Scientist: A protein surface that mixes oily side chains with charged and polar ones poses a problem: how can a binder cover the first kind without stranding the others away from water? Our target is a DUF1311 domain-containing protein from Dyella, and the design is a 64-residue minibinder.

Target: MKTARLNTLLASLLLIGPAAAQVASYDCANAATSTERAICASPSLGRKDVMVTTYYDLLLHLKPATAGMAYREFDDRLRNEQRQFLATRNACGANTSCLEKSYDDRLAVLRKTVGRNAAVVFDRPTTP

Starting design: MKKKFKNKENITKEELQEYLDSFPDDPKKIKFPKIALKKVLSPENLSQAKLQGIADFFEEFFFQ

Structure prediction before any mutation:
């Protein structure tokens, strides 16, 4: 009987980067593709990657208060759109301009989706 | 964008949780996304990148 093993020794060239607070949604020490490494090397892309992931994760936890039958369709579309985004992003390879546009386009869609599905009425707490 | 968090380079999970808890629980005052945000903040070990992203989201989403 064979067991699956996870003995990969890859932790290579990421350690060479300036460790400069490149902030992505994943551990940049484990970036495995040229796309992931390019994102980690760009502060602008790293921040956009975190924002995409934050909006996506929030939307995955969205449940309508009245439990509409449409939330399953919403969830499926959200996941499909994220898969398409990742495919488009990865097709950029390490091309920074391509990556920037891919992230900007995805963020625009996600922001609109949050706006359409969140009605926020609040009395914001006042700090002095 | 208006300043809300004093030091985003060292934002903590507790600071974000306190901010979220400062909003009323009354759904007439705030309906979305308190439950979802509590779930996004629930993991024990959130990276600094994730905490900063949530703080940026709070500032972008909750300010009028």
């Amino acid at each position: 009987m064979k067991t699956a093993r996870l003995n990969t020794l890859l932790a290579s060239l990421l350690l060479i980067g300036p460790a400069a607070a490149q902030v992505a949604s994943y551990d940049c020490a484990n970036a495995a593709t040229s796309t992931e490494r390019a994102i980690c090397a760009s502060p602008s892309l790293g921040r956009k990657d975190v924002m995409v992931t934050t909006y996506y994760d929030l939307l995955l936890h969205l449940k309508p208060a009245t439990a509409g039958m449409a939330y399953r369709e919403f969830d499926d579309r959200l996941r499909n759109e994220q898969r398409q985004f990742l495919a488009t992003r990865n097709a950029c390879g390490a091309n920074t301009s391509c990556l920037e546009k891919s992230y900007d386009d995805r963020l625009a869609v996600l922001r609109k989706t949050v706006g359409r599905n969140a009605a926020v009425v609040f009395d914001r707490p006042t700090t002095p | 964008m208006k300043k809300k968090f004093k030091n985003k380079e060292n934002i903590t999970k507790e600071e974000l949780q306190e901010y979220l808890d400062s909003f009323p629980d009354d759904p007439k005052k705030i309906k979305f996304p308190k439950i979802a945000l509590k779930k996004v903040l629930s993991p024990e070990n959130l990276s600094q990148a994730k905490l900063q992203g949530i703080a940026d989201f709070f500032e972008e989403f909750f300010f009028q």

Colleague: All the structures here are computed, and every change in binding reflects how a prediction model rates the interface, with nothing measured.

Scientist: What does Ala36→Tyr/Leu37→Phe/Lys50→Glu do to the binder?

Colleague: It is expected to be a much weaker binder. Originally Ala36 rests against target His61, Leu37 has no steady partner, and Lys50 pairs with target Asp57. The variant cannot be placed reliably, so crowding and charge repulsion are only possible explanations.

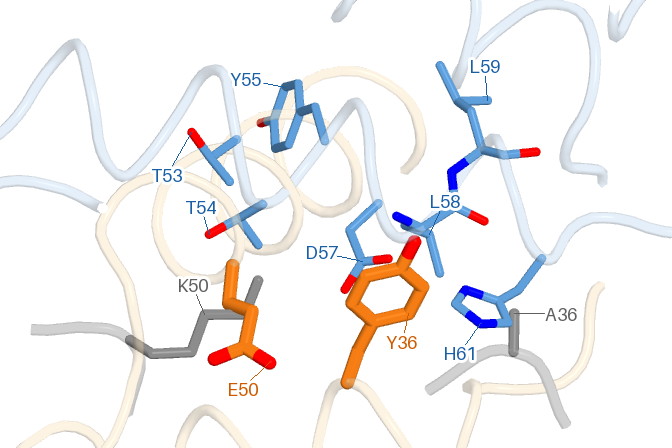
Lys50→Glu and Ala36→Tyr overlaid near target Asp57 and His61, with old side chains gray, new ones orange and target residues blue. Throughout, dashed lines are the polar contacts of just the one model drawn; some don't hold up in repeat predictions, and the text doesn't count them.

Scientist: And Ile30→Met/Lys50→Ile/Glu60→Phe?

Colleague: The calculation strongly disfavors it and finds no dependable pose. Ile30 only grazes the target, but Lys50 and Glu60 form salt bridges to target Asp57 and Arg111. Losing them may matter, though no change is isolated.

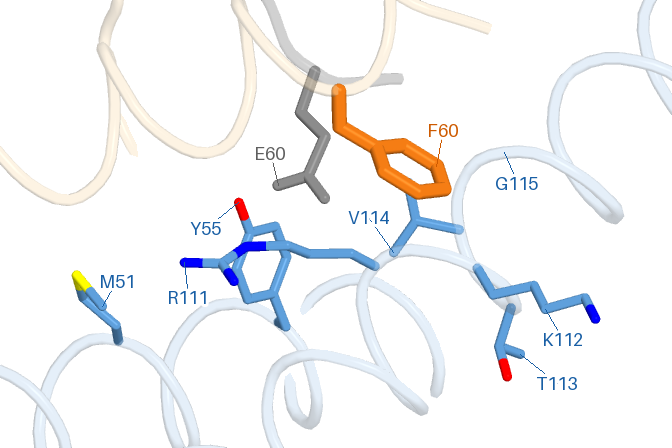
Glu60→Phe beside target Tyr55 and Arg111.

Scientist: What about Ile54→Glu/Phe61→Tyr/Phe62→Ile?

Colleague: That is predicted to be highly deleterious, and its placement is uncertain. In the starting design, Ile54 brushes target Thr54, Phe61 covers target Val114 and Ala118, and Phe62 meets target Phe122. Any of the changes could disturb this largely nonpolar packing.

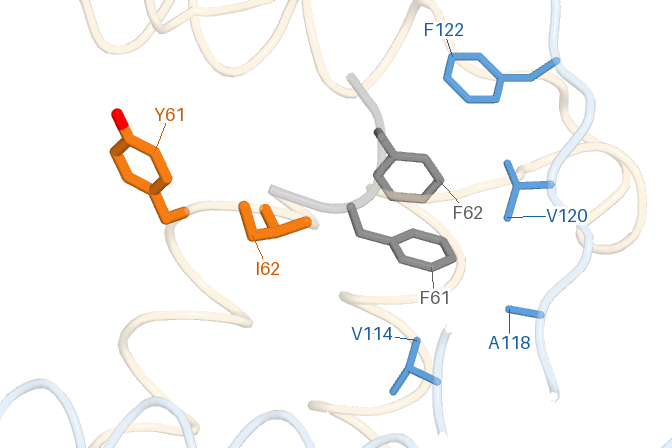
Phe61→Tyr and Phe62→Ile overlaid near target Val114, Ala118 and Phe122.

Scientist: How does Ile30→Val/Leu37→Phe/Phe61→Gln fare?

Colleague: Much weaker binding is expected, with no trustworthy pose. Polar glutamine may be a poor substitute for the ring against target Val114 and Ala118, but the other changes could contribute.

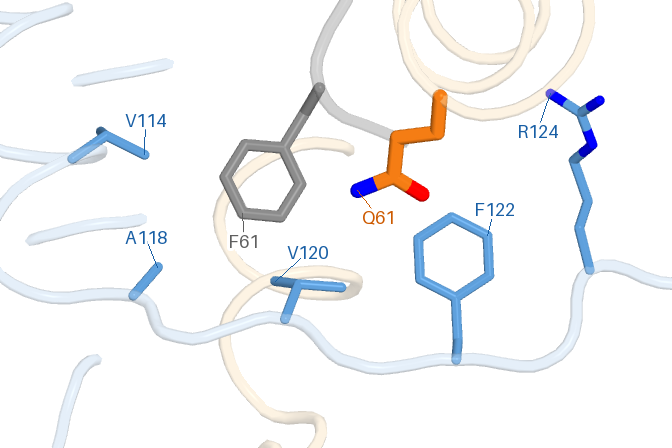
Phe61→Gln overlaid near target Val114 and Ala118.

Scientist: And Lys4→Tyr/Lys29→Phe/Val40→His?

Colleague: Together they are predicted to be neutral. The binder shifts, and position 40 trades target Leu58 for Thr53 and Thr54, while Tyr4 and Phe29 find no lasting partner. A new salt bridge from Lys39 to target Asp57 may offset packing lost by the binder's Phe57 and Glu60.

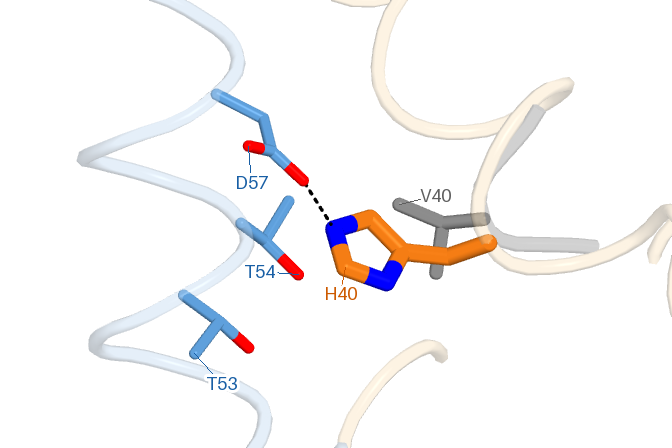
Val40→His near target Thr53, Thr54 and Asp57.

Scientist: What happens with Phe32→Val/Pro33→Leu/Ile54→Met?

Colleague: The calculation has no real preference. In a shifted pose, position 32 leaves target Leu58 and Leu62 for Phe122. Leu33 now reaches target Leu58 and Phe122, and Met54 settles against target Thr54, so packing seems merely redistributed.

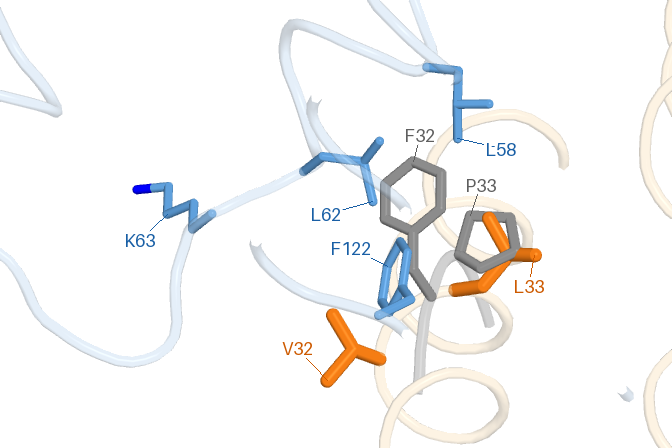
Phe32→Val and Pro33→Leu near target Leu58, Leu62 and Phe122.

Scientist: And Phe32→Leu alone?

Colleague: Predicted binding is about the same. Position 32 loses target Leu58 and Leu62, while a shift brings Phe61 against target Phe122. The ring at 32 appears dispensable.

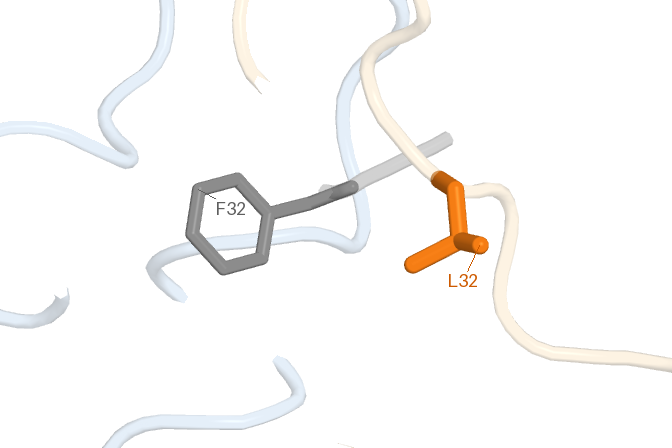
Phe32→Leu, with no target residue close enough to draw.

Scientist: What of Ser22→Met/Lys31→Met/Ala36→Gly?

Colleague: It is neither favored nor disfavored by the calculation. Positions 22 and 31 have no steady contact before or after, and Gly36 only skims target His61. As the binder moves, Ser47 meets target Gln22 and Phe61 meets target Phe122, perhaps compensating.

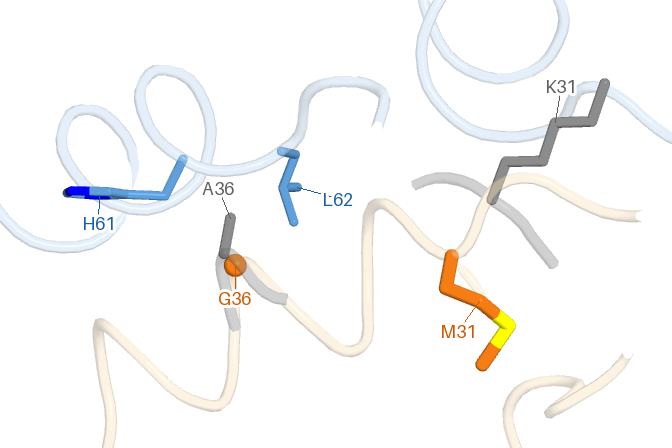
Lys31→Met and Ala36→Gly with target His61 and Leu62.

Scientist: What does Gly53→Thr do?

Colleague: This variant is expected to be a stronger binder and becomes the best design so far. Gly53, in the binder's third helix, hardly reaches target Met51 and Thr54. Threonine packs against both and target Tyr55, plausibly filling a gap. The pose also adjusts, bringing Phe61 onto target Phe122.

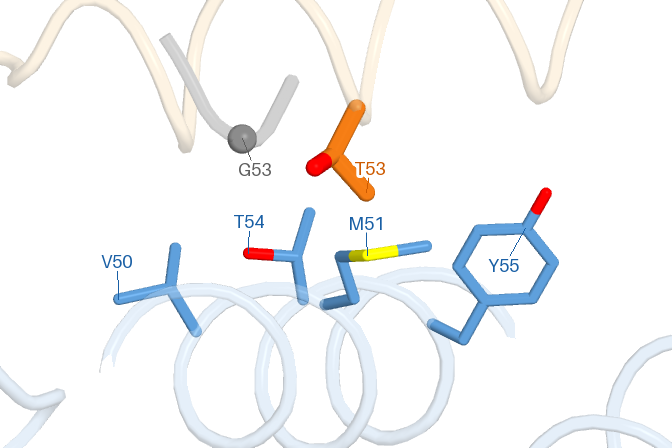
Gly53→Thr beside target Met51, Thr54 and Tyr55.

Scientist: With Thr53 carried forward, what about Ile30→Trp?

Colleague: The change is predicted to be neutral. Ile30 now lies against target Val121, whereas tryptophan finds no steady contact. In the shifted pose, Val40 gains target Asp57 and Phe61 loses target Asn117 and Phe122.

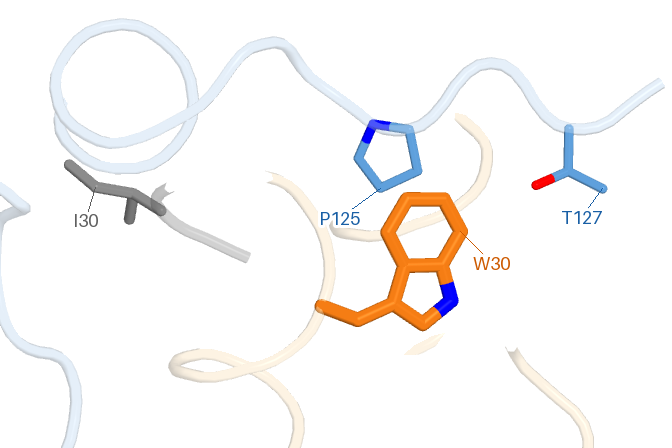
Ile30→Trp with target Pro125 and Thr127.

Scientist: And Ser47→Ala/Gln48→Leu/Phe62→Ile?

Colleague: It is heavily disfavored by the calculation, with no reliable pose. Ser47 and Gln48 have little or no target contact, while Phe62 lies against target Phe122. Both variants containing Ile62 fare badly, which casts suspicion on it without isolating it.

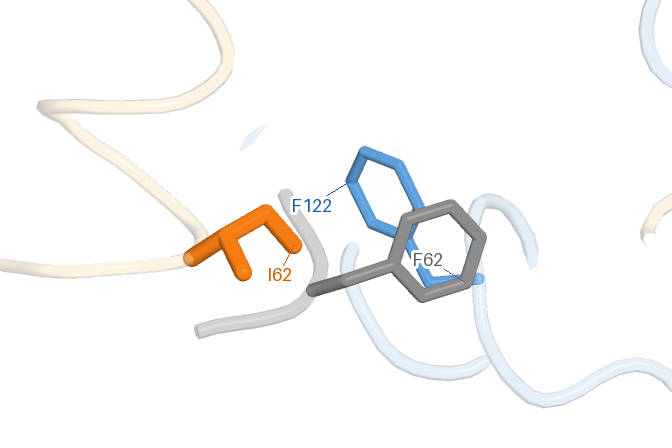
Phe62→Ile beside target Phe122.

Scientist: How about Phe61→Tyr by itself?

Colleague: Binding is expected to stay much the same. Tyrosine keeps target Ala118 and Phe122, exchanging target Val114 and Asn117 for Leu62. Either aromatic ring seems to suit this patch.

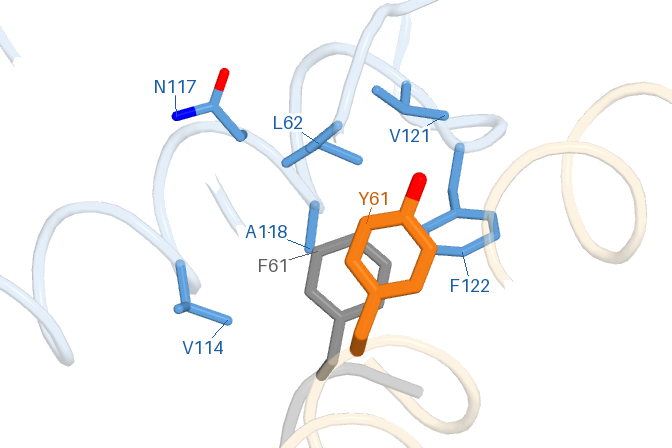
Phe61→Tyr among target Leu62, Ala118 and Phe122.

Scientist: And Ala49→Leu?

Colleague: That is predicted to be severely deleterious. Ala49 sits against target Val50, and with leucine no convincing pose emerges. There is probably too little room for the larger side chain.

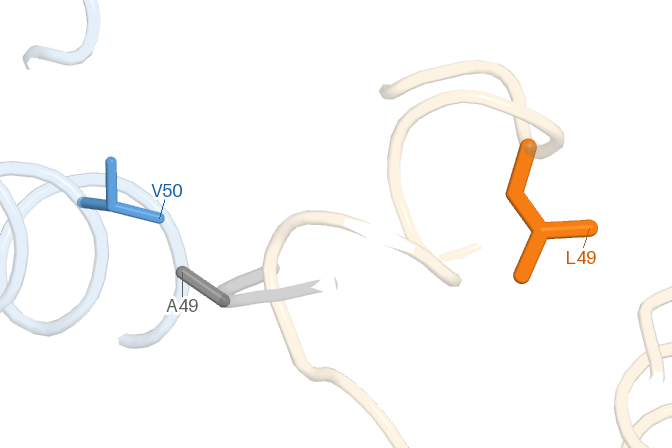
Ala49→Leu overlaid beside target Val50.

Scientist: What comes of Lys50→Arg/Thr53→Gly/Asp56→Glu?

Colleague: The combination is predicted to be neutral, so Thr53 stays. Glycine gives up threonine's packing, but glancing contacts at 50 and 56 become closer. Arg50 hydrogen-bonds to target Thr54 and pairs with target Asp57, while Glu56 lies against target Tyr55 and pairs with target Arg111. These gains may balance the loss.

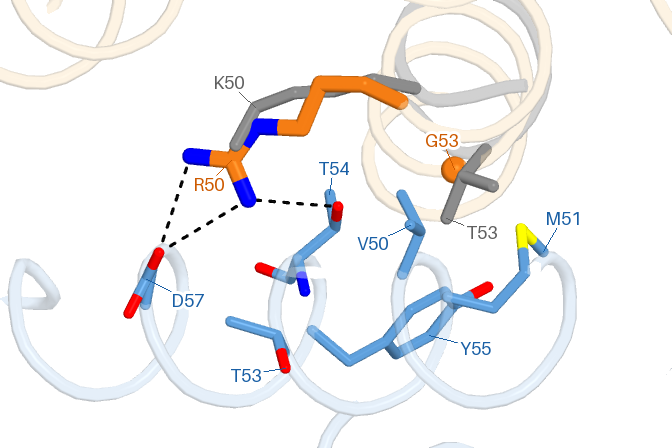
Lys50→Arg and Thr53→Gly near target Met51, Thr54, Tyr55 and Asp57.

Scientist: And Ile54→Glu alone?

Colleague: A far weaker binder is expected, with no settled pose. Ile54 only brushes target Thr54 and Leu58, so lost contacts hardly explain it. A charge here might be partly buried, be repelled by target Asp57, or unsettle the binder's fold.

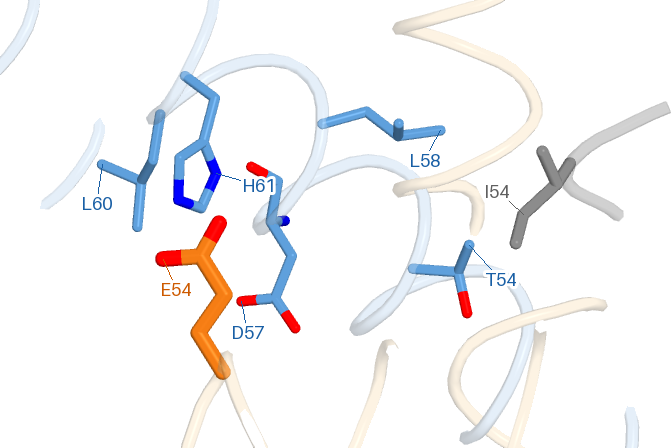
Ile54→Glu overlaid near target Thr54, Asp57 and Leu58.

Scientist: What about Ser47→Trp/Thr53→Trp/Phe61→Pro?

Colleague: The calculation strongly disfavors it and cannot place it confidently. Tryptophan may overfill the space Thr53 occupies, while proline removes the ring from target Val114, Ala118 and Phe122 and can distort a helix. Their effects cannot be separated from that of Trp47.

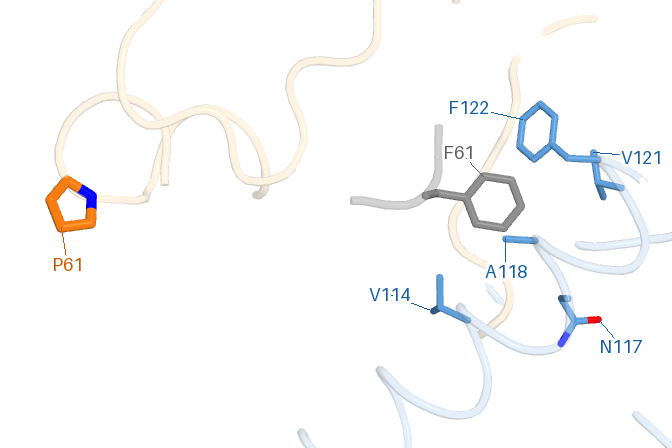
Phe61→Pro overlaid near target Val114, Ala118 and Phe122.

Scientist: And Lys31→Glu/Lys50→Arg/Thr53→Ile?

Colleague: It is expected to be a weaker binder, and its pose is uncertain. Beforehand, Lys31 touches target Val121 and Thr53 nestles against target Met51, Thr54 and Tyr55. Arg50 appears in a neutral variant, so the charge reversal or the bulkier isoleucine seems the likelier cause.

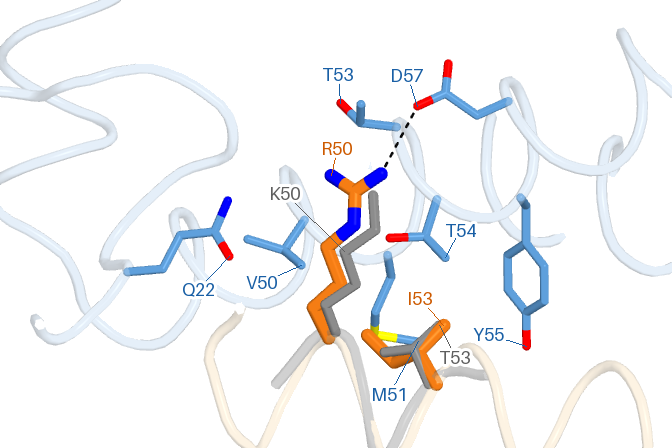
Thr53→Ile and Lys50→Arg near target Met51, Thr54, Tyr55 and Asp57.

Scientist: How does Pro43→Lys/Asp56→Glu/Glu60→Ile fare?

Colleague: It is predicted to be highly beneficial and becomes the best design so far. Asp56 barely reaches target Tyr55, but the longer Glu56 packs against it, hydrogen-bonds to it and takes over Glu60's salt bridge to target Arg111. Ile60 covers target Tyr55, Arg111 and Val114. Lys43 grazes target His61, where proline has no steady contact. Moving the charge one helical turn may free position 60 for nonpolar packing, though no change can be credited alone.

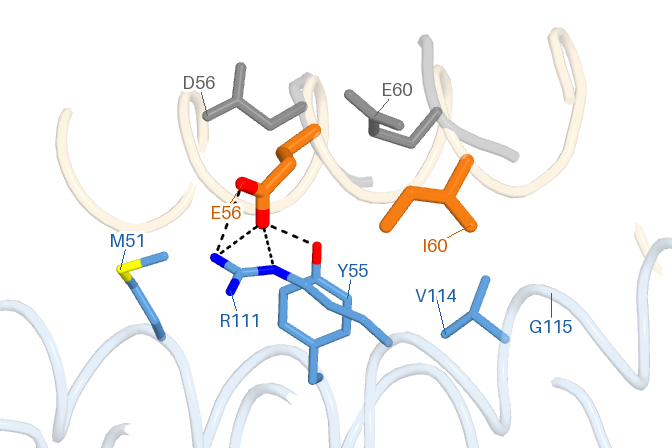
Glu60→Ile and Asp56→Glu beside target Tyr55, Arg111 and Val114.

Scientist: Which design is best overall?

Colleague: The one carrying Pro43→Lys/Gly53→Thr/Asp56→Glu/Glu60→Ile. It has a confidently modelled interface and is expected to be a much stronger binder than the start.

Final design: MKKKFKNKENITKEELQEYLDSFPDDPKKIKFPKIALKKVLSKENLSQAKLQTIAEFFEIFFFQ

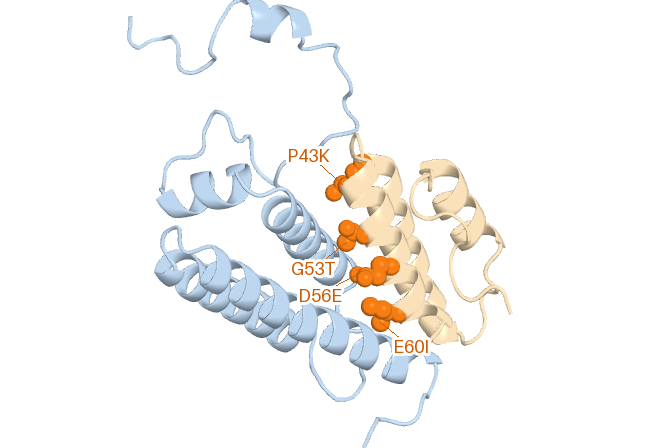
The final complex, with the target pale blue, the binder pale orange and side chains that differ from the start as orange spheres.

Scientist: So what does this target want from a binder?

Colleague: The predictions favor an interface built on the binder's third helix. That means a small residue at 49 against target Val50, and a modest one such as threonine at 53 against target Met51, Thr54 and Tyr55. Glutamate at 56 with isoleucine at 60 appears to suit target Tyr55 and Arg111. Phe57 covers target Tyr55, Leu58, Leu59 and Leu62, though no variant tests it. Phenylalanine or tyrosine at 61, and probably phenylalanine at 62, suit the patch around target Phe122. The second helix adds packing and tolerates several changes at 30, 32 and 40.

The predictions argue against bulk at 49 and a negative charge at 54. Less certainly, since these changes come in combinations, they also disfavor large residues at 53, losing the ring at 61 or 62, and leaving target Arg111 without an acidic partner.